Q: What surface does this 90-residue minibinder cover on its target, an F5/8 type C domain-containing protein from Hexacorallia?

Target: MFLIAACGPLGMEDRRIQDSQINSSSDWDGFHRAALARLHNEMSGGDKGAWSAKEKQIGEYLQIDLGQVTWITHAATQGRHEIDREINQWVMSYKLTYSDDGAEWKEYKEAGQTKVFSANRDRDSVVTNPLFPAIKSRYIRFLPLTWYKHISMRVEIYGCGL

Starting binder: GSKGLRTILPEEGNEAIIYVLAFYRSKKEEEEARKKFKEVVKKLKKYLEKYAEVEYVEQEEAAAFRVKLSEKLTLEKIAKKIEELKKEVQ

Folding the sequences together gives this model.
């Protein structure tokens, strides 16, 4: 039995990836939780416009469980949405790790070196980074390396289902 | 049916990245999918190299090509060649 899989966004923005599949190392609080890290999400009610980590430190991560092993070709990021534009927070660079079982993690590398992706320089612009080559994985983590003011991000993953 | 091959996602400027990906749903299909993957990668690499310098990486189930587009190598021509190669390996 074969499924024909469309290649494109994997479901952060359009919610095919459920909130329970989106996790983090830590959250600033419940209004900054991992599930708010959907590309183009906007603050609404008491919920803020992105995931924000508890601390500003290397080692924090945003994790997405794709539910099954999936080909991943691109990653996209935005900073934190904010209606009044008084809070300016975004990740400026990150690395990726990935796993099939959620326990054993590999760093994404290009030419034998961990790939550091250039990310955002403002609140709302989308920065899309290709993976060269693609990875096949169930779990993927964004690990921020540099940031402006705080670790806050919205993301999308692109690829092809199996 | 197999869609074990690839999406072209244009890069900025005159560059393109082409992904060739092996797809299979069971261990029984794995060997055939990898065989088809390797054949397509080999033929696509040969085709692209006729028209451009090719940056290229290959793993067991995935390959990626980065090429500069030109009058001799357009997105339309690459897409057409990929469809031809997919039909040849079916």
């Amino acid at each position: 039995m074969f499924l024909i899989a469309a290649c494109g966004p994997l479901g952060m923005e359009d919610r095919r990836i459920q909130d329970s599949q989106i996790n983090s190392s830590s959250d600033w609080d419940g209004f900054h939780r991992a599930a708010l890290a959907r590309l183009h999400n906007e603050m609404s009610g008491g919920d803020k416009g992105a995931w924000s980590a508890k601390e500003k430190q290397i080692g924090e991560y945003l994790q997405i469980d794709l539910g099954q092993v999936t080909w991943i070709t691109h990653a996209a990021t935005q900073g934190r949405h904010e209606i009044d534009r008084e809070i300016n927070q975004w990740v400026m660079s990150y690395k990726l790790t990935y796993s099939d079982d959620g326990a054993e993690w590999k760093e994404y590398k290009e030419a034998g070196q961990t790939k550091v992706f250039s990310a955002n320089r403002d609140r709302d612009s989308v920065v899309t980074n290709p993976l060269f080559p693609a990875i096949k994985s169930r779990y993927i983590r964004f690990l921020p390396l540099t940031w402006y003011k705080h670790i806050s991000m919205r993301v999308e993953i692109y690829g092809c289902g199996l | 049916g197999s869609k074990g091959l690839r999406t072209i996602l244009p890069e900025e400027g005159n560059e393109a990245i082409i992904y060739v990906l092996a797809f299979y749903r069971s261990k029984k299909e794995e060997e055939e999918a990898r065989k088809k993957f390797k054949e397509v990668v080999k033929k696509l690499k040969k085709y692209l190299e006729k028209y451009a310098e090719v940056e290229y990486v290959e793993q067991e189930e995935a390959a990626a090509f980065r090429v500069k587009l030109s009058e001799k190598l357009t997105l339309e021509k690459i897409a057409k060649k990929i469809e031809e190669l997919k039909k040849e390996v079916q």

A: Its strands lie across a largely hydrophobic patch running from target W71 and T73 to the P130–A134 stretch, with K136 alongside. All structures and binding outcomes here are computed, and none has been tested experimentally.

Q: The first design makes Y19F, E29W and Q59W in the binder. Y19 hydrogen-bonds to the target backbone at T73 and L131, E29 grazes M1, and Q59 rests on P133. What is the predicted impact?

A: Binding strength decreases. W59 adds contacts with target W71 and A134, but F19 has no hydroxyl for those hydrogen bonds, a plausible cost that the triple mutation cannot isolate.

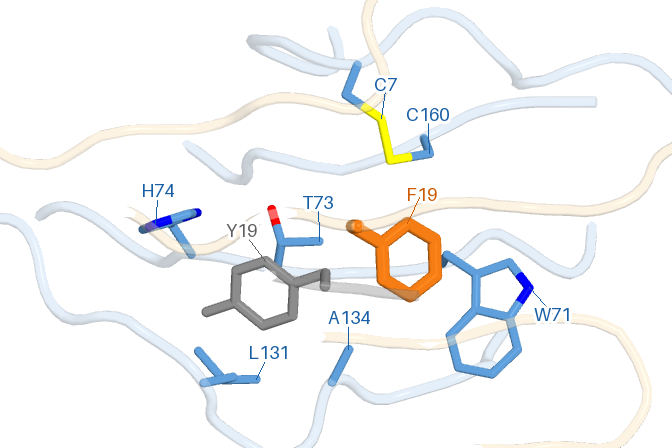
Y19F near target T73 and L131, with the old side chain gray, the new one orange and target residues blue. Throughout, dashed lines are the polar contacts of just the one model drawn; some don't hold up in repeat predictions, and the text doesn't count them.

Q: Next come L9D, L21Y and A22F. L9 has no lasting contact, L21 lies against target W71, and A22 makes a backbone hydrogen bond to it. Is this predicted to outperform the incumbent, the best design so far?

A: No, it underperforms. Y21 reaches target C160 and F22 meets F2, but the binder shifts and position 22 loses its hydrogen bond, which may outweigh the added packing.

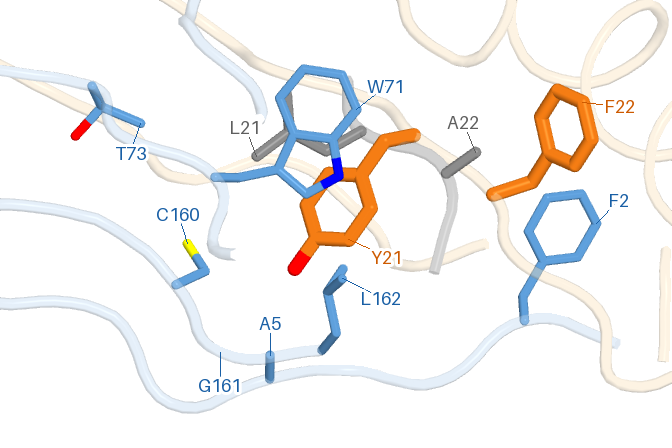
L21Y and A22F near target F2, W71 and C160.

Q: What is the net effect of pairing L21Y with A22P, again beside target W71, plus N14D at a position without steady contact?

A: A large predicted loss. The pose moves and P22 holds no contact. Proline lacks an amide hydrogen and suits strands poorly, so it probably disrupts the bond to W71, though L21Y appears in both weaker designs.

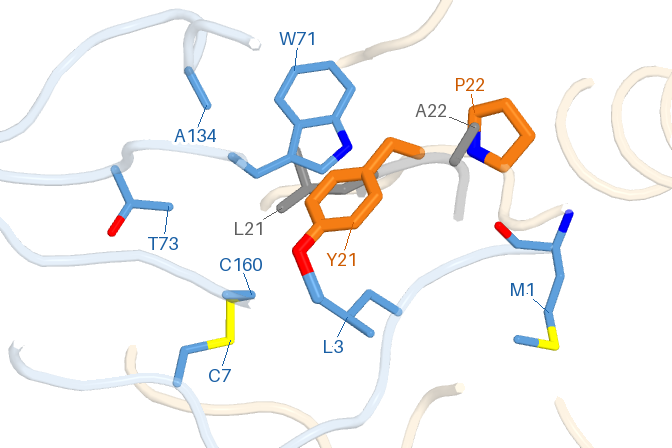
L21Y and A22P near target W71 and C160.

Q: Binder E12 has no steady partner, Y56 brushes target F132, and A62 sits against W71. Do E12H, Y56S and A62Q weaken the interaction?

A: No, it is predicted to tighten, and this becomes the incumbent. Q62 spans target W71, P133 and A134 and hydrogen-bonds to the A134 backbone, while binder Q59 lets go of P133. Glutamine's reach is a likely explanation, though all three mutations arrive together.

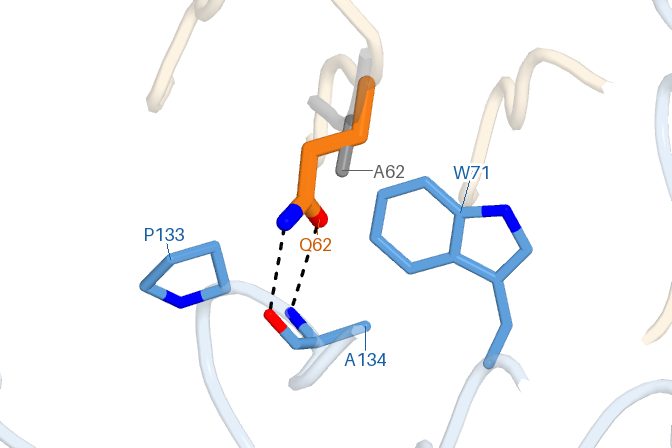
A62Q beside target W71, P133 and A134.

Q: Binder A64 lies on target F132 and P133. True or false: A64V would favor binding.

A: False; predicted binding is about the same, so alanine stays. Valine keeps both partners while binder I17 loses F132, suggesting that the extra bulk only redistributes packing.

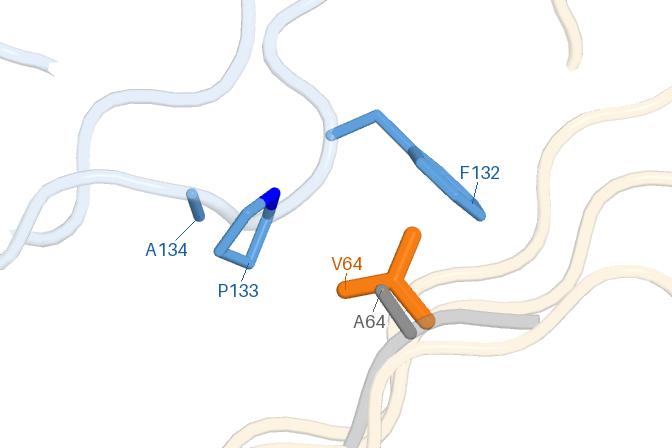
A64V beside target F132 and P133.

Q: Take E29W, Q59I and Q62Y. E29 has no steady contact, Q59 skims target P133, and Q62 bridges W71 and A134. Is stronger binding predicted?

A: No, it appears much weaker. No reliable pose emerges, so new contacts cannot be read. Tyrosine may be too bulky for position 62, but that is conjecture.

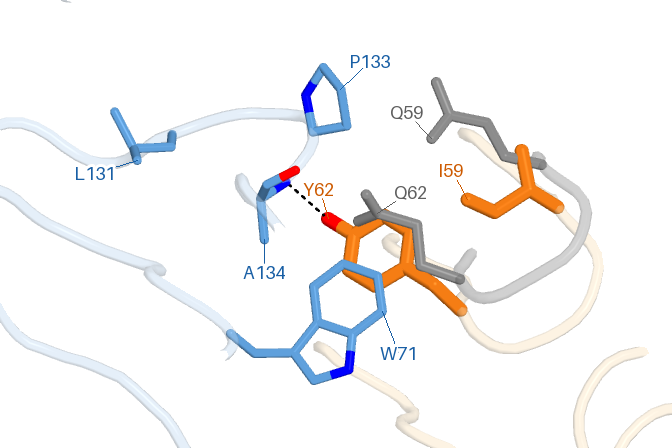
Q62Y and Q59I near target W71, P133 and A134.

Q: Binder P10 presses against target P130. How does P10G alone affect binding strength?

A: Predicted strength increases, and G10 is carried forward. Glycine makes no steady contact, but the binder resettles, bringing H12 onto target P130 and Y19 against L131. Removing a rigid proline from this strand probably lets its neighbors fit better.

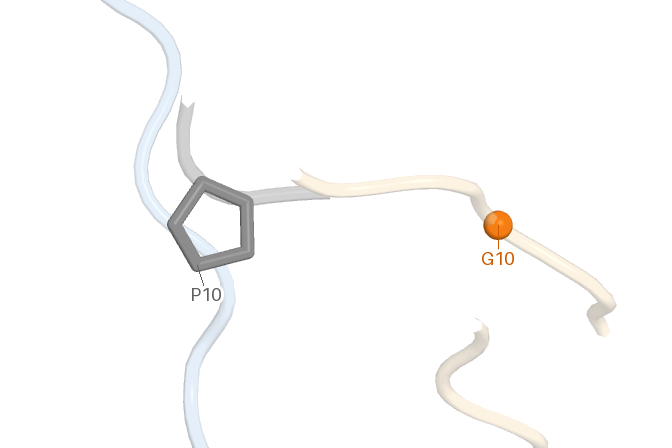
P10G, with the old binder laid onto the new pose and no target residue close enough to draw.

Q: Binder S56 only grazes target F132. Would S56V be expected to beat the incumbent?

A: No, it is on par, and serine stays. Valine also only grazes F132, and binder I17 loses that contact. This side chain seems peripheral to the interface.

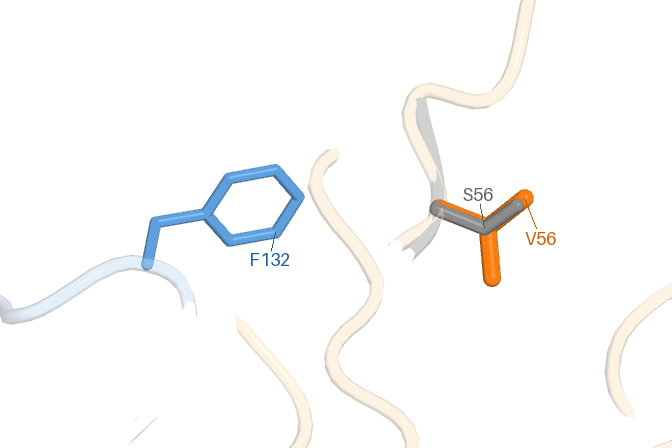
S56V near target F132.

Q: Binder E61 leans on target W71 and forms a salt bridge with K136, F65 brushes F132, and R66 lies against it. What is the net effect of E61G, F65H and R66K?

A: A predicted loss. The pose shifts, and G61 gives up the salt bridge and most of the W71 contact. H65 and K66 keep similar contacts, so position 61 is the likeliest cause.

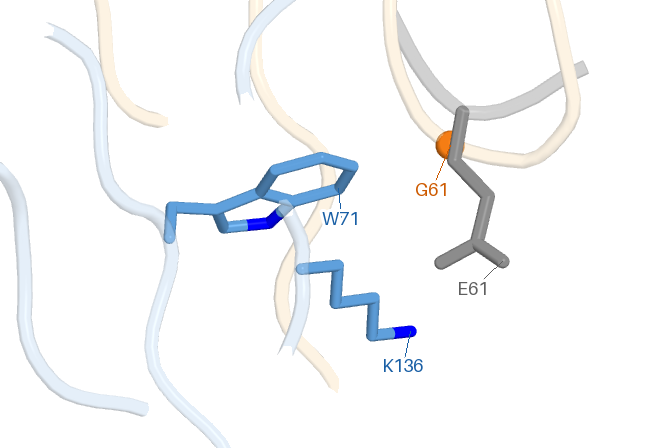
E61G near target W71 and K136.

Q: Do R6Q, E55L and A64M weaken the interaction? Binder R6 touches target C160, E55 touches F132, and A64 touches F132 and P133.

A: Yes, sharply, in the prediction. Q6 adds target C7, but L55 nearly leaves F132, binder I17 loses it, and V57 loses P133. M64 keeps its partners and may be crowding its neighbors off them.

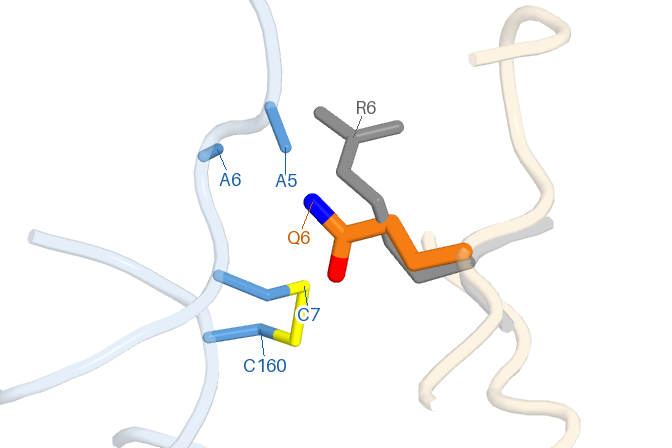
R6Q near target C7 and C160.

Q: True or false: R6K, I17V and R66H would favor binding. R6 contacts target C160, I17 covers P130 and F132, and R66 meets F132.

A: False; they are predicted to disfavor it strongly. K6 and H66 retain their partners, but V17 misses F132, the pose moves, and binder H12 leaves P130. Thinner coverage of this loop may contribute, although I17 loses F132 in two neutral designs too.

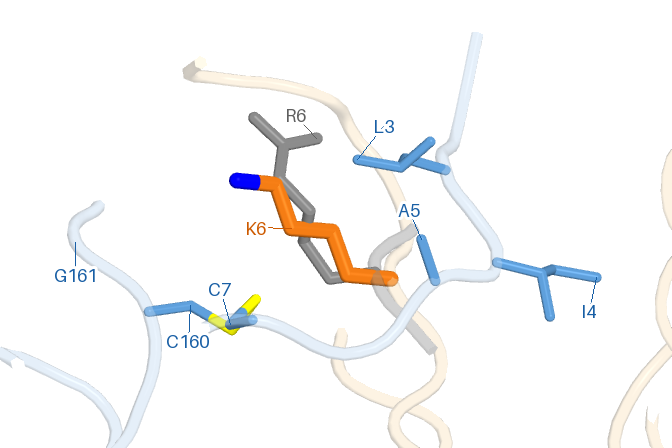
R6K near target C7 and C160.

Q: Binder I8 contacts target C7, T73 and C160, E32 has no steady partner, and Q62 bridges W71 and A134. Are I8V, E32I and Q62N predicted to bind more strongly?

A: No, they appear comparable, and the incumbent stands. V8 keeps only target C7 and N62 only W71, while binder L21 gains C160. The contacts do not explain the tie, which suggests that Q62's hydrogen bond is not indispensable.

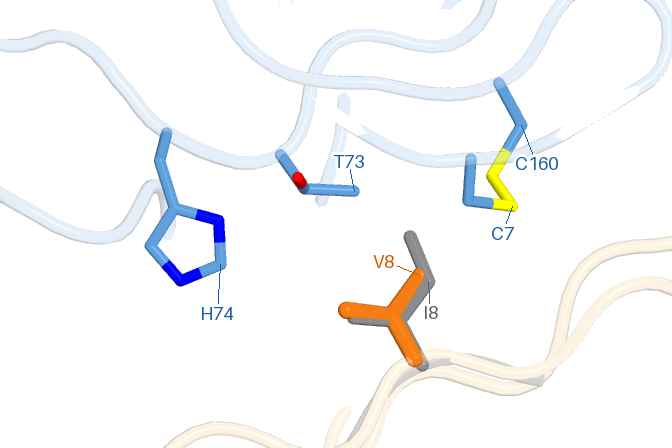
I8V near target C7, T73 and C160.

Q: What is the impact of that same I8V with R6N and A22I? R6 rests on target C160, and A22's backbone bonds to W71.

A: Predicted binding strengthens, and all three are kept. In a shifted pose, N6 touches target C7 and C160, V8 touches C7, and I22 preserves the hydrogen bond. Isoleucine favors strands and may steady that bond, but no mutation can be credited separately.

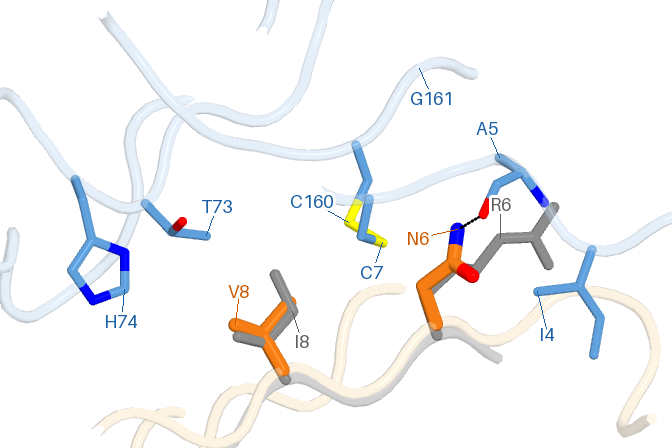
R6N and I8V near target C7 and C160.

Q: Binder L5 has no steady contact, Q62 bonds to target A134, and F65 skims F132. Do L5E, Q62E and F65Y outperform the incumbent?

A: No, they are predicted to fall far short. E62 keeps glutamine's contacts and binder F23 gains target W71 and C160, but N6 loses C7 and C160, and A64 loses P133. A negative charge against this hydrophobic patch could be costly, as could the other two mutations.

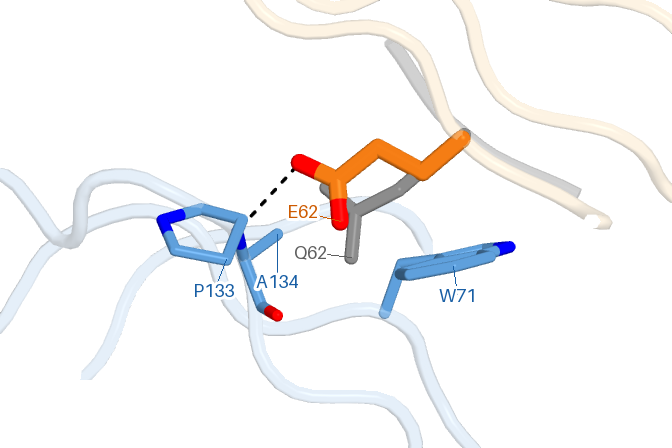
Q62E beside target W71, P133 and A134.

Q: What is the net effect of G4V, E61L and Q62A? G4 has no steady partner, E61 pairs with target K136, and Q62 bonds to A134.

A: A loss in predicted binding. L61 touches target W71 and K136 but cannot form a salt bridge, and A62 reaches only W71. Losing both polar links probably outweighs the greater hydrophobicity.

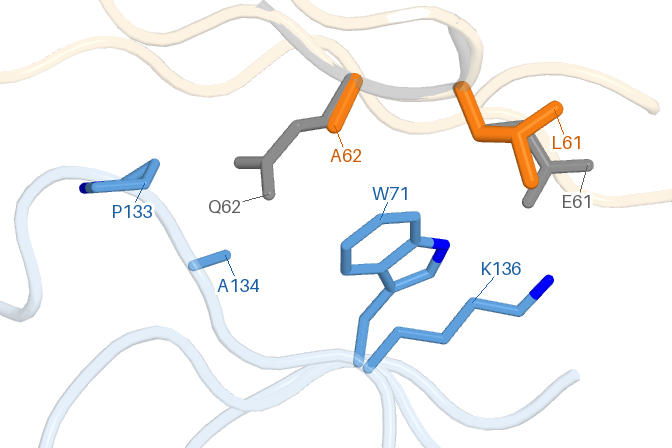
Q62A and E61L near target W71, A134 and K136.

Q: Which design is best overall?

A: The one carrying R6N, I8V, P10G, E12H, A22I, Y56S and A62Q. Its modelled interface is confident, and it is predicted to bind far better than the start.

Final binder: GSKGLNTVLGEHGNEAIIYVLIFYRSKKEEEEARKKFKEVVKKLKKYLEKYAEVESVEQEEQAAFRVKLSEKLTLEKIAKKIEELKKEVQ

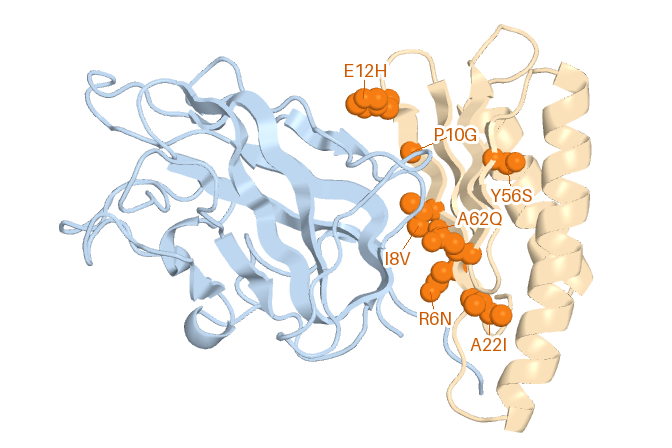
The final complex, with the target pale blue, the binder pale orange and side chains that differ from the start as orange spheres.

Q: What does this target want from a binder?

A: The predictions favor hydrophobic coverage with a few well-placed polar links. Around target W71, that means leucine at binder position 21, a strand-friendly residue at 22 that keeps the backbone hydrogen bond, glutamate at 61 for K136, and a neutral amide at 62, where glutamine reaches A134. Tyrosine at 19 supplies hydrogen bonds to the target backbone.

Binder H12, I17, E55, V57, R66 and a small residue at 64 cover target P130, F132 and P133, while N6 and V8 meet C7. Glycine in place of proline at 10 is the only gain traced to a single mutation.

The predictions argue against proline or phenylalanine at 22, tyrosine or glutamate at 62, methionine at 64, and removing the Y19 hydroxyl or E61 charge, though each warning comes from designs with several mutations.